Refining a nanobody against an MmcQ/YjbR family protein

The target is an MmcQ/YjbR family DNA-binding protein from Alphaproteobacteria, and the binder is a 126-residue nanobody. Nothing here is measured; every structure and outcome is computed.

Target sequence: MIRATVNAICKSMPSAELTDPWGGGHDTWKIGGKMFASIGSMGGGVAVKCATVQDALHLEDMFGWPRAPYFHRSWVFVPLDTDEAELRHRIEISLAIIRASLTAKLRGTLESNPPQ

Starting design: QVQLVESGGGLVQPGGSLRLSCAASGFSPGEFGDYPMGWFRQAPGQGLEAVAAITGDGGTTYYADSVKGRFTISRDNSKNTLYLQMNSLRAEDTAVYYCAALDAFNPHDLNYVEYWGQGTLVTVSS

In silico complex, binder last:
Amino acid sequence: MIRATVNAICKSMPSAELTDPWGGGHDTWKIGGKMFASIGSMGGGVAVKCATVQDALHLEDMFGWPRAPYFHRSWVFVPLDTDEAELRHRIEISLAIIRASLTAKLRGTLESNPPQ
Amino acid sequence: QVQLVESGGGLVQPGGSLRLSCAASGFSPGEFGDYPMGWFRQAPGQGLEAVAAITGDGGTTYYADSVKGRFTISRDNSKNTLYLQMNSLRAEDTAVYYCAALDAFNPHDLNYVEYWGQGTLVTVSS
């Protein structure tokens, strides 16, 4: 499974936008300004969000998928050699989680900057 | 609810040292360690700048070039506390310093910040 296959899956998602927020070789897919999938510059896997830390730990136990070290513990690193149907499933779950978090954040008064 | 409260700011001479602390509350047991943490600063009339970051387990750190070798980020997950040791302070370090809990670390994109602290003022005066 190659990087282009994951990018095609992400591109097919409604309102998904491709960015390179770390300035070199990252394919980071966002919805509403928030990341739901990210392929690092070296490739090898895609970071995706799980609903809970327990879900991420279960995936690590079940499939050996490592955690994504610069991410909250609810993120998991899915290897690019993972079956395409499973990659799509994991990306769709991550998108749904991130989209729901945008709705909650937009209802609040908080923005990305500190309170002034 | 989750709150981050910074302390340890104040007035210091150039070349001096300060240690900032960020006490986290409202997290469930063990939850603090799930978050990468960061220190950000905002000088008067300037935008926010990432200063330092640390992974949830404390194993990996990041520093802005302007502070490398002078500042040290650390955390104590048993106390739900993040620290910034600031040595060899310079006038350009004058800023409000903010603690942040992150969904992901990115020095150039603040949309990944989950919780912000209230800030603590550091003034370095010659």

Residues are numbered sequentially along each chain, not by an antibody scheme. The starting design binds largely through CDR3, where D103 and D109 form salt bridges with target K49 and K30, and neighboring residues rest against target P21, W22, M35 and F71. CDR1 and CDR2 meet the target loop from Y70 to R73, while framework residues L48, Y98 and W116 touch the target's tail around P114. Each step alters the working design, meaning the best one so far, and is judged against it.

1. The replacements are P36E in CDR1 and L110I in CDR3. P36 rests against target F71 and H72, while L110 only grazes target S112. The variant is predicted to perform far worse than the working design. No reliable bound arrangement emerges, so there are no new contacts to read. A charge beside the target's rings may be costly, but this step cannot separate the two replacements. Both are dropped.

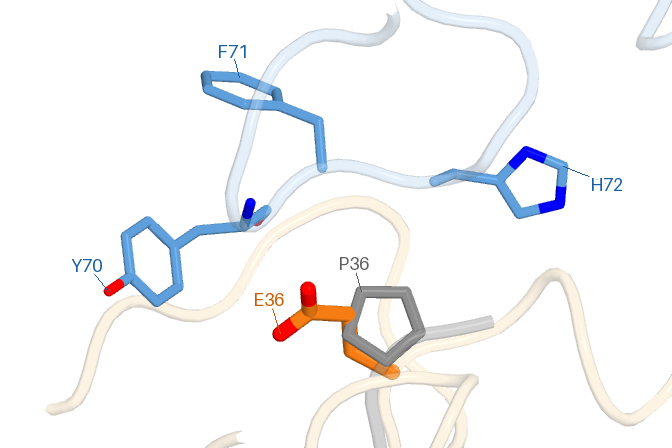
P36E beside target Y70, F71 and H72, with the old side chain in gray, the new one in orange and target residues in blue. Here and below, any dashes link polar atoms that lie close in one sampled model; only those that persist from model to model count as bonds in the text.

2. P36D alone puts aspartate where proline meets target F71 and H72. In the prediction, it hurts binding severely and is discarded. Again the complex cannot be modelled with confidence. Burying an acid against aromatic rings probably carries a penalty, and losing proline may also loosen CDR1.

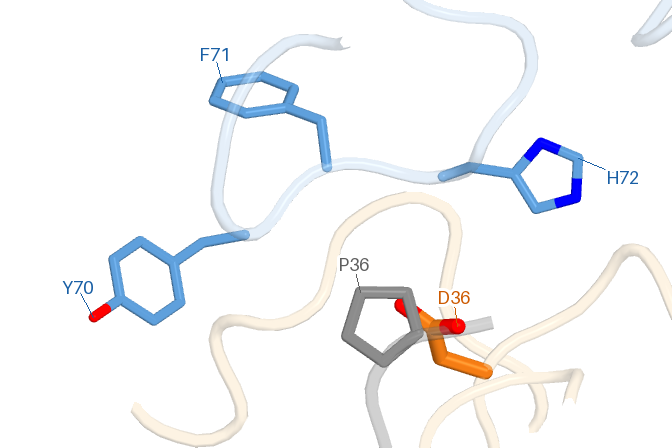
P36D with target Y70, F71 and H72.

3. T55G removes a CDR2 side chain that lies against target Y70. Predicted affinity rises, and T55G joins the working design. Glycine makes no lasting target contact, but CDR3 shifts: F105 trades a backbone hydrogen bond to target W22 for packing against it, P107 reaches the same tryptophan, and Y112 hydrogen-bonds to the backbone of target M35. The freed space may let CDR3 settle more closely.

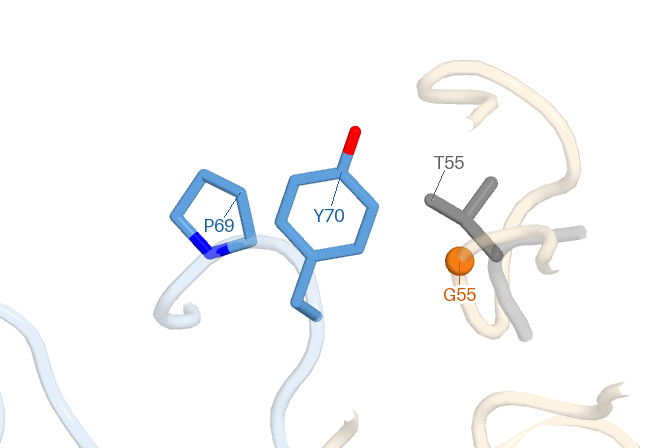
T55G with target P69 and Y70.

4. D103W replaces the CDR3 aspartate that pairs with target K49, touches and hydrogen-bonds to target W75, and shares a backbone hydrogen bond with target H72. It is predicted to leave the nanobody a poorer binder, so D103 stays. Tryptophan keeps the backbone bond and leans on H72, but the K49 and W75 contacts vanish, as does the bond from binder Y112 to target M35. Added bulk apparently cannot substitute for well-matched polar contacts.

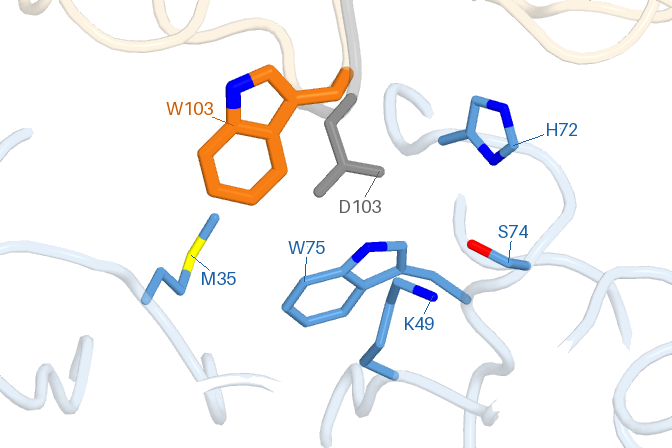
D103W with target M35, K49, H72, S74 and W75.

5. Y112E changes a CDR3 tyrosine that lies against target K34 and M35 and hydrogen-bonds to the M35 backbone. The replacement leaves a stronger predicted binder and is carried forward. Glutamate preserves both M35 contacts and forms a salt bridge with K34. Nearby, binder N106 gains a hydrogen bond to target W22, while binder H108 touches W22 and bonds backbone to backbone with target P21. The charge pair may help, as may the way a slimmer, flexible side chain lets the loop sit.

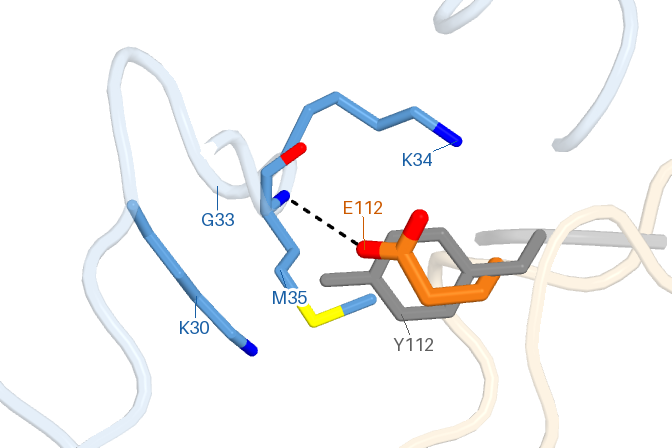
Y112E with target K30, G33, K34 and M35.

6. P36V returns to the CDR1 proline, which now touches target Y70, F71 and H72. Carrying valine, the nanobody is expected to bind much like the working design, which keeps P36. Valine holds Y70 and F71 but loses H72, and binder Y62 loses its contact with Y70. A small nonpolar side chain seems sufficient here, even without proline's ring.

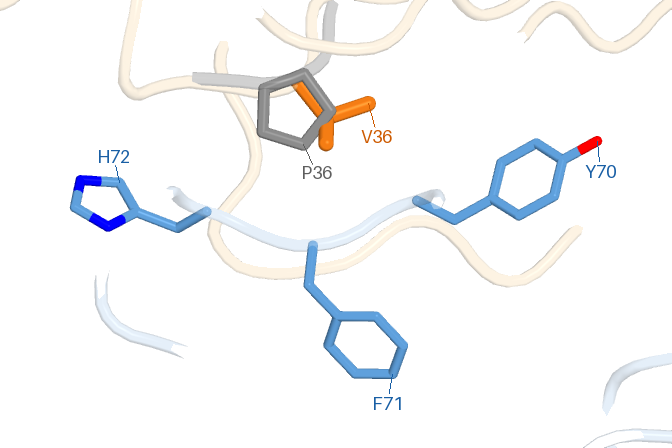
P36V with target Y70, F71 and H72.

7. D34Y alters a CDR1 aspartate that touches target H72 and R73 and shares a backbone hydrogen bond with R73. The variant's computed performance is on par with the working design, and it is not adopted. Tyrosine retains these contacts and also reaches target V53. The backbone bond, which either residue can supply, may matter more than the side chain.

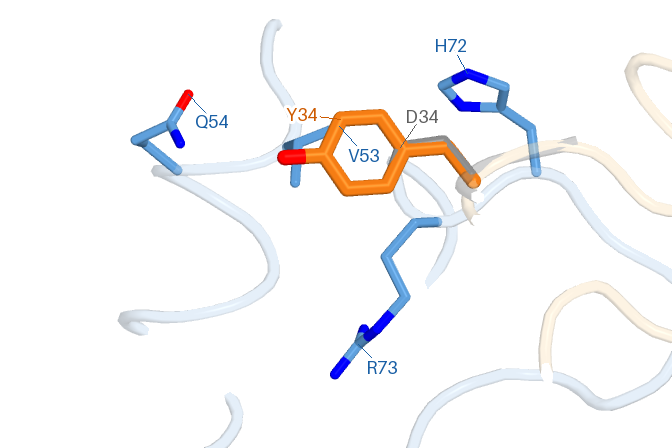
D34Y with target V53, Q54, H72 and R73.

8. D34Y is now paired with H108G in CDR3. D34 sits against target H72 and R73, while H108 touches target P21 and W22 and bonds to the P21 backbone. As modelled, the pair neither helps nor hurts binding, and neither is kept. Tyrosine again adds target V53; glycine keeps the backbone bond but gives up histidine's packing. Elsewhere, contacts with target R67 and G33 appear as others with P21 and K34 disappear, so the changes may balance out.

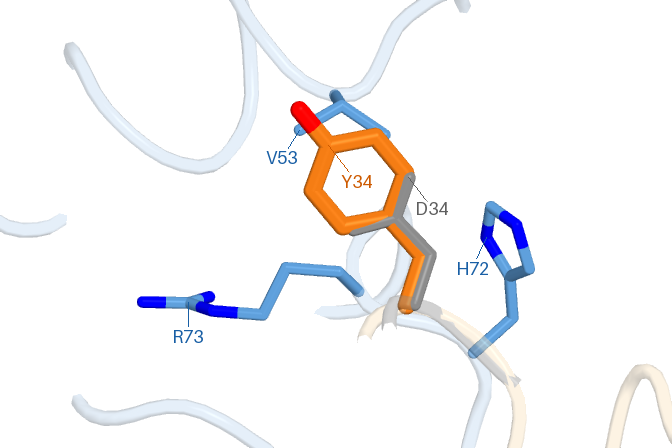
D34Y with target V53, H72 and R73.

9. H108D puts an acid in place of the same histidine against target P21 and W22. Predicted affinity stays level, and H108 remains. Aspartate still touches P21, but now hydrogen-bonds to the backbone of W22. Binder N106 and D109 lose contacts with this target loop, while A104 and N111 gain contacts with target M35 and G33. Position 108 appears to accept quite different side chains.

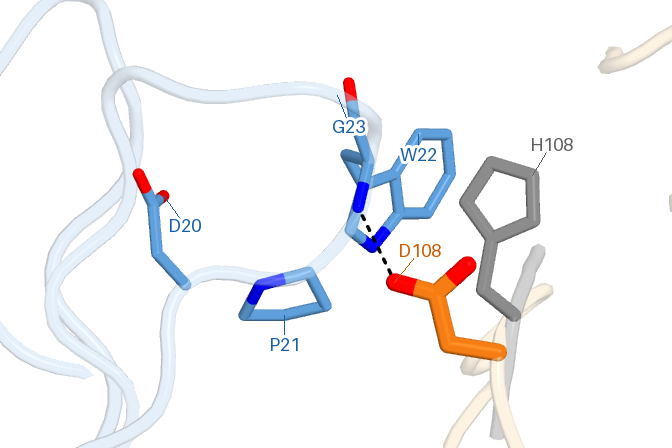
H108D with target D20, P21, W22 and G23.

10. N106A and E112M change CDR3 together. N106 touches target P21 and hydrogen-bonds to target W22; E112 pairs with target K34 and both touches and bonds to target M35. The replacements are predicted to make a better binder, and both enter the working design. Alanine nestles against P21 and W22, and methionine lies along K34 and M35. Binder D109 also reaches M35, while N111 loses a backbone hydrogen bond to K34. Nonpolar packing may outweigh the lost polar bonds because it avoids stripping water from polar groups, though neither replacement can be credited alone.

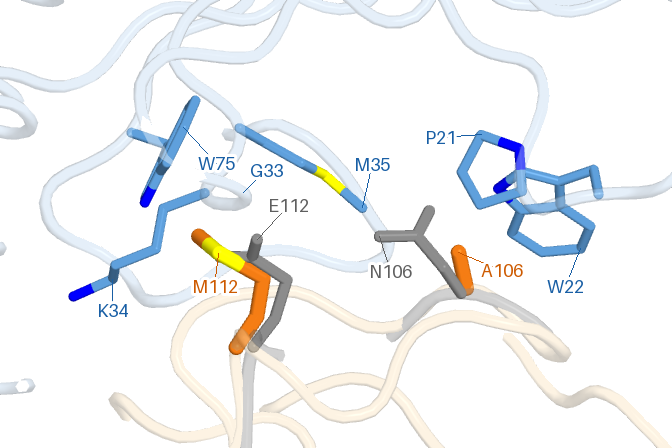
N106A and E112M with target P21, W22, G33, K34, M35 and W75.

11. N111E replaces a CDR3 asparagine that hydrogen-bonds to the backbone of target G33. It leaves an equally good predicted binder and is not retained. Glutamate rests against G33 without the bond, and binder D57 gains a salt bridge with target R67. The lost bond may be minor, or offset by that gain.

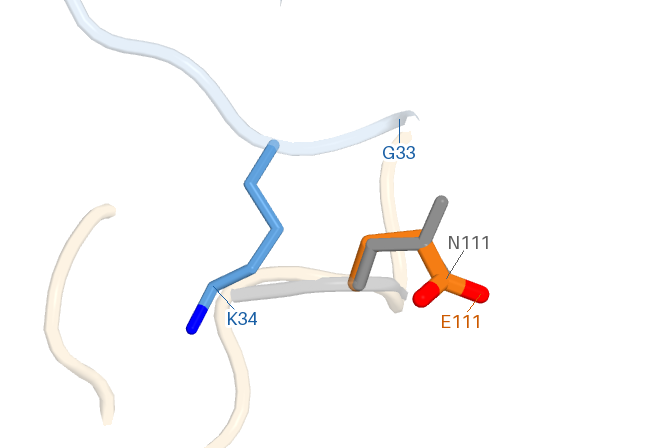
N111E with target G33 and K34.

12. V113T changes a CDR3 valine that has no persistent contact with the target. With threonine, the nanobody is expected to bind no differently, and V113 stays. Threonine also stays clear of the target, and its similar shape probably disturbs little.

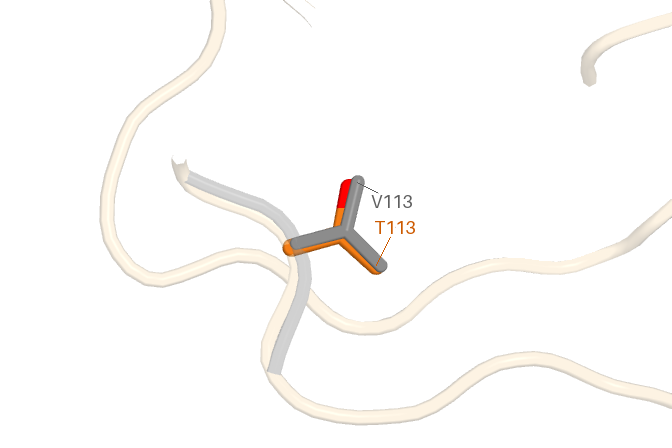
V113T, with no target residue near enough to draw.

13. F105I replaces the CDR3 phenylalanine that lies against target W22 and Y70 and shares a backbone hydrogen bond with Y70. The variant is predicted to perform worse than the working design and is set aside. Isoleucine keeps both Y70 contacts but meets W22 only through a backbone hydrogen bond. Binder P36, T60 and T61 also lose contacts with target P69 or Y70, and new salt bridges from D57 and E114 to target R67 and K34 do not compensate. The broad aromatic ring probably spans the two target loops better than a branched side chain can.

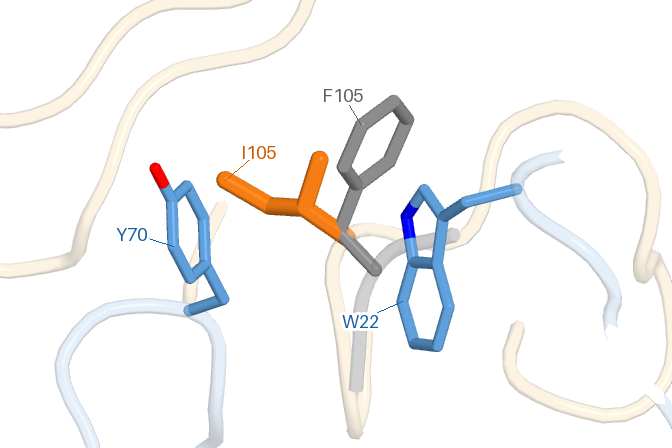
F105I with target W22 and Y70.

14. D34Y and H108G are tried together again, now alongside A106 and M112. D34 still meets target H72 and R73, and H108 target P21 and W22. The pair neither improves nor impairs computed binding, so the working design is unchanged. Both backbone bonds survive, tyrosine adds target V53, glycine sheds histidine's packing, and binder D57 pairs with target R67. This again suggests that both positions act mainly through their backbones.

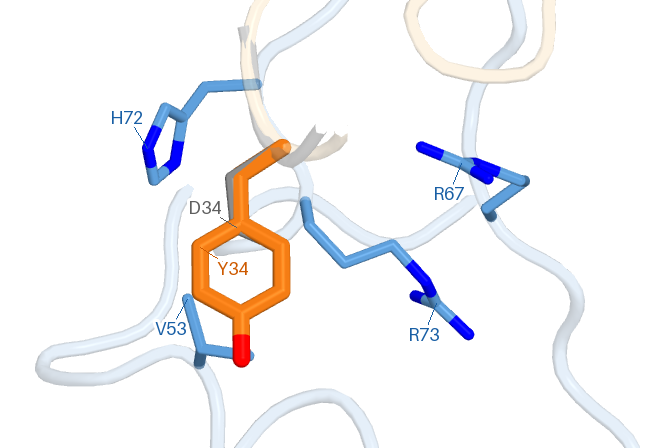
D34Y with target V53, R67, H72 and R73.

15. P36R puts arginine where proline touches target Y70, F71 and H72. Carrying it, the nanobody is predicted to be a far weaker binder, and P36 stays. Arginine touches Y70 and F71 and hydrogen-bonds to the backbones of target A68 and F71, but its positive charge lands near target R67. The H72 contact is lost, as is that between binder D109 and target M35. Repulsion and crowding are plausible causes, and the acidic replacements suggest that neither charge suits this site.

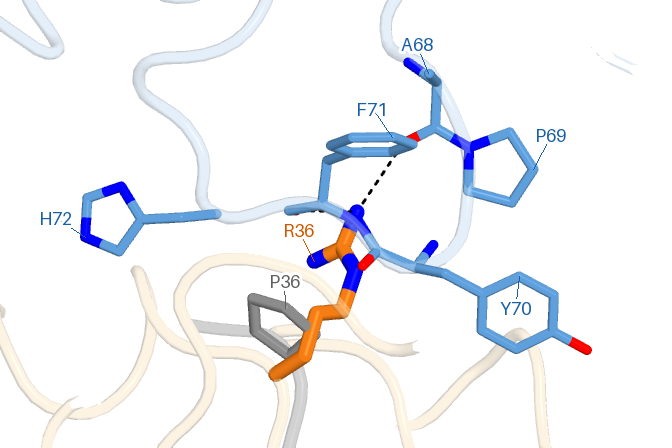
P36R with target A68, P69, Y70, F71 and H72.

The best design overall comes from step 10 and carries T55G, N106A and Y112M relative to the start. It is predicted to bind far better than the starting design, with a confidently modelled interface.

Final design: QVQLVESGGGLVQPGGSLRLSCAASGFSPGEFGDYPMGWFRQAPGQGLEAVAAIGGDGGTTYYADSVKGRFTISRDNSKNTLYLQMNSLRAEDTAVYYCAALDAFAPHDLNMVEYWGQGTLVTVSS

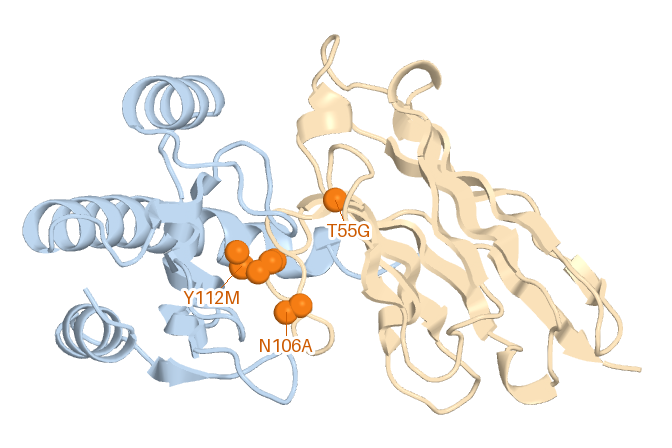
The final complex, with the target in pale blue, the binder in pale orange and the side chains that differ from the start as orange spheres.

The predictions favor a binder that covers the target's aromatic loops, around W22 and from Y70 to H72, with closely fitting nonpolar groups. On the binder, that means an aromatic ring at 105, a small nonpolar residue such as proline or valine at 36, and glycine at 55. Alanine at 106 and methionine at 112 are favored as a pair. Aspartate at 103 supplies a polar anchor to target K49 and W75, while D109, never varied, keeps its salt bridge with target K30. Binder positions 34, 108, 111 and 113 tolerate the replacements tried without benefiting from them. The changes to avoid are a charge of either sign at 36, a bulky ring in place of the acid at 103, and loss of the ring at 105.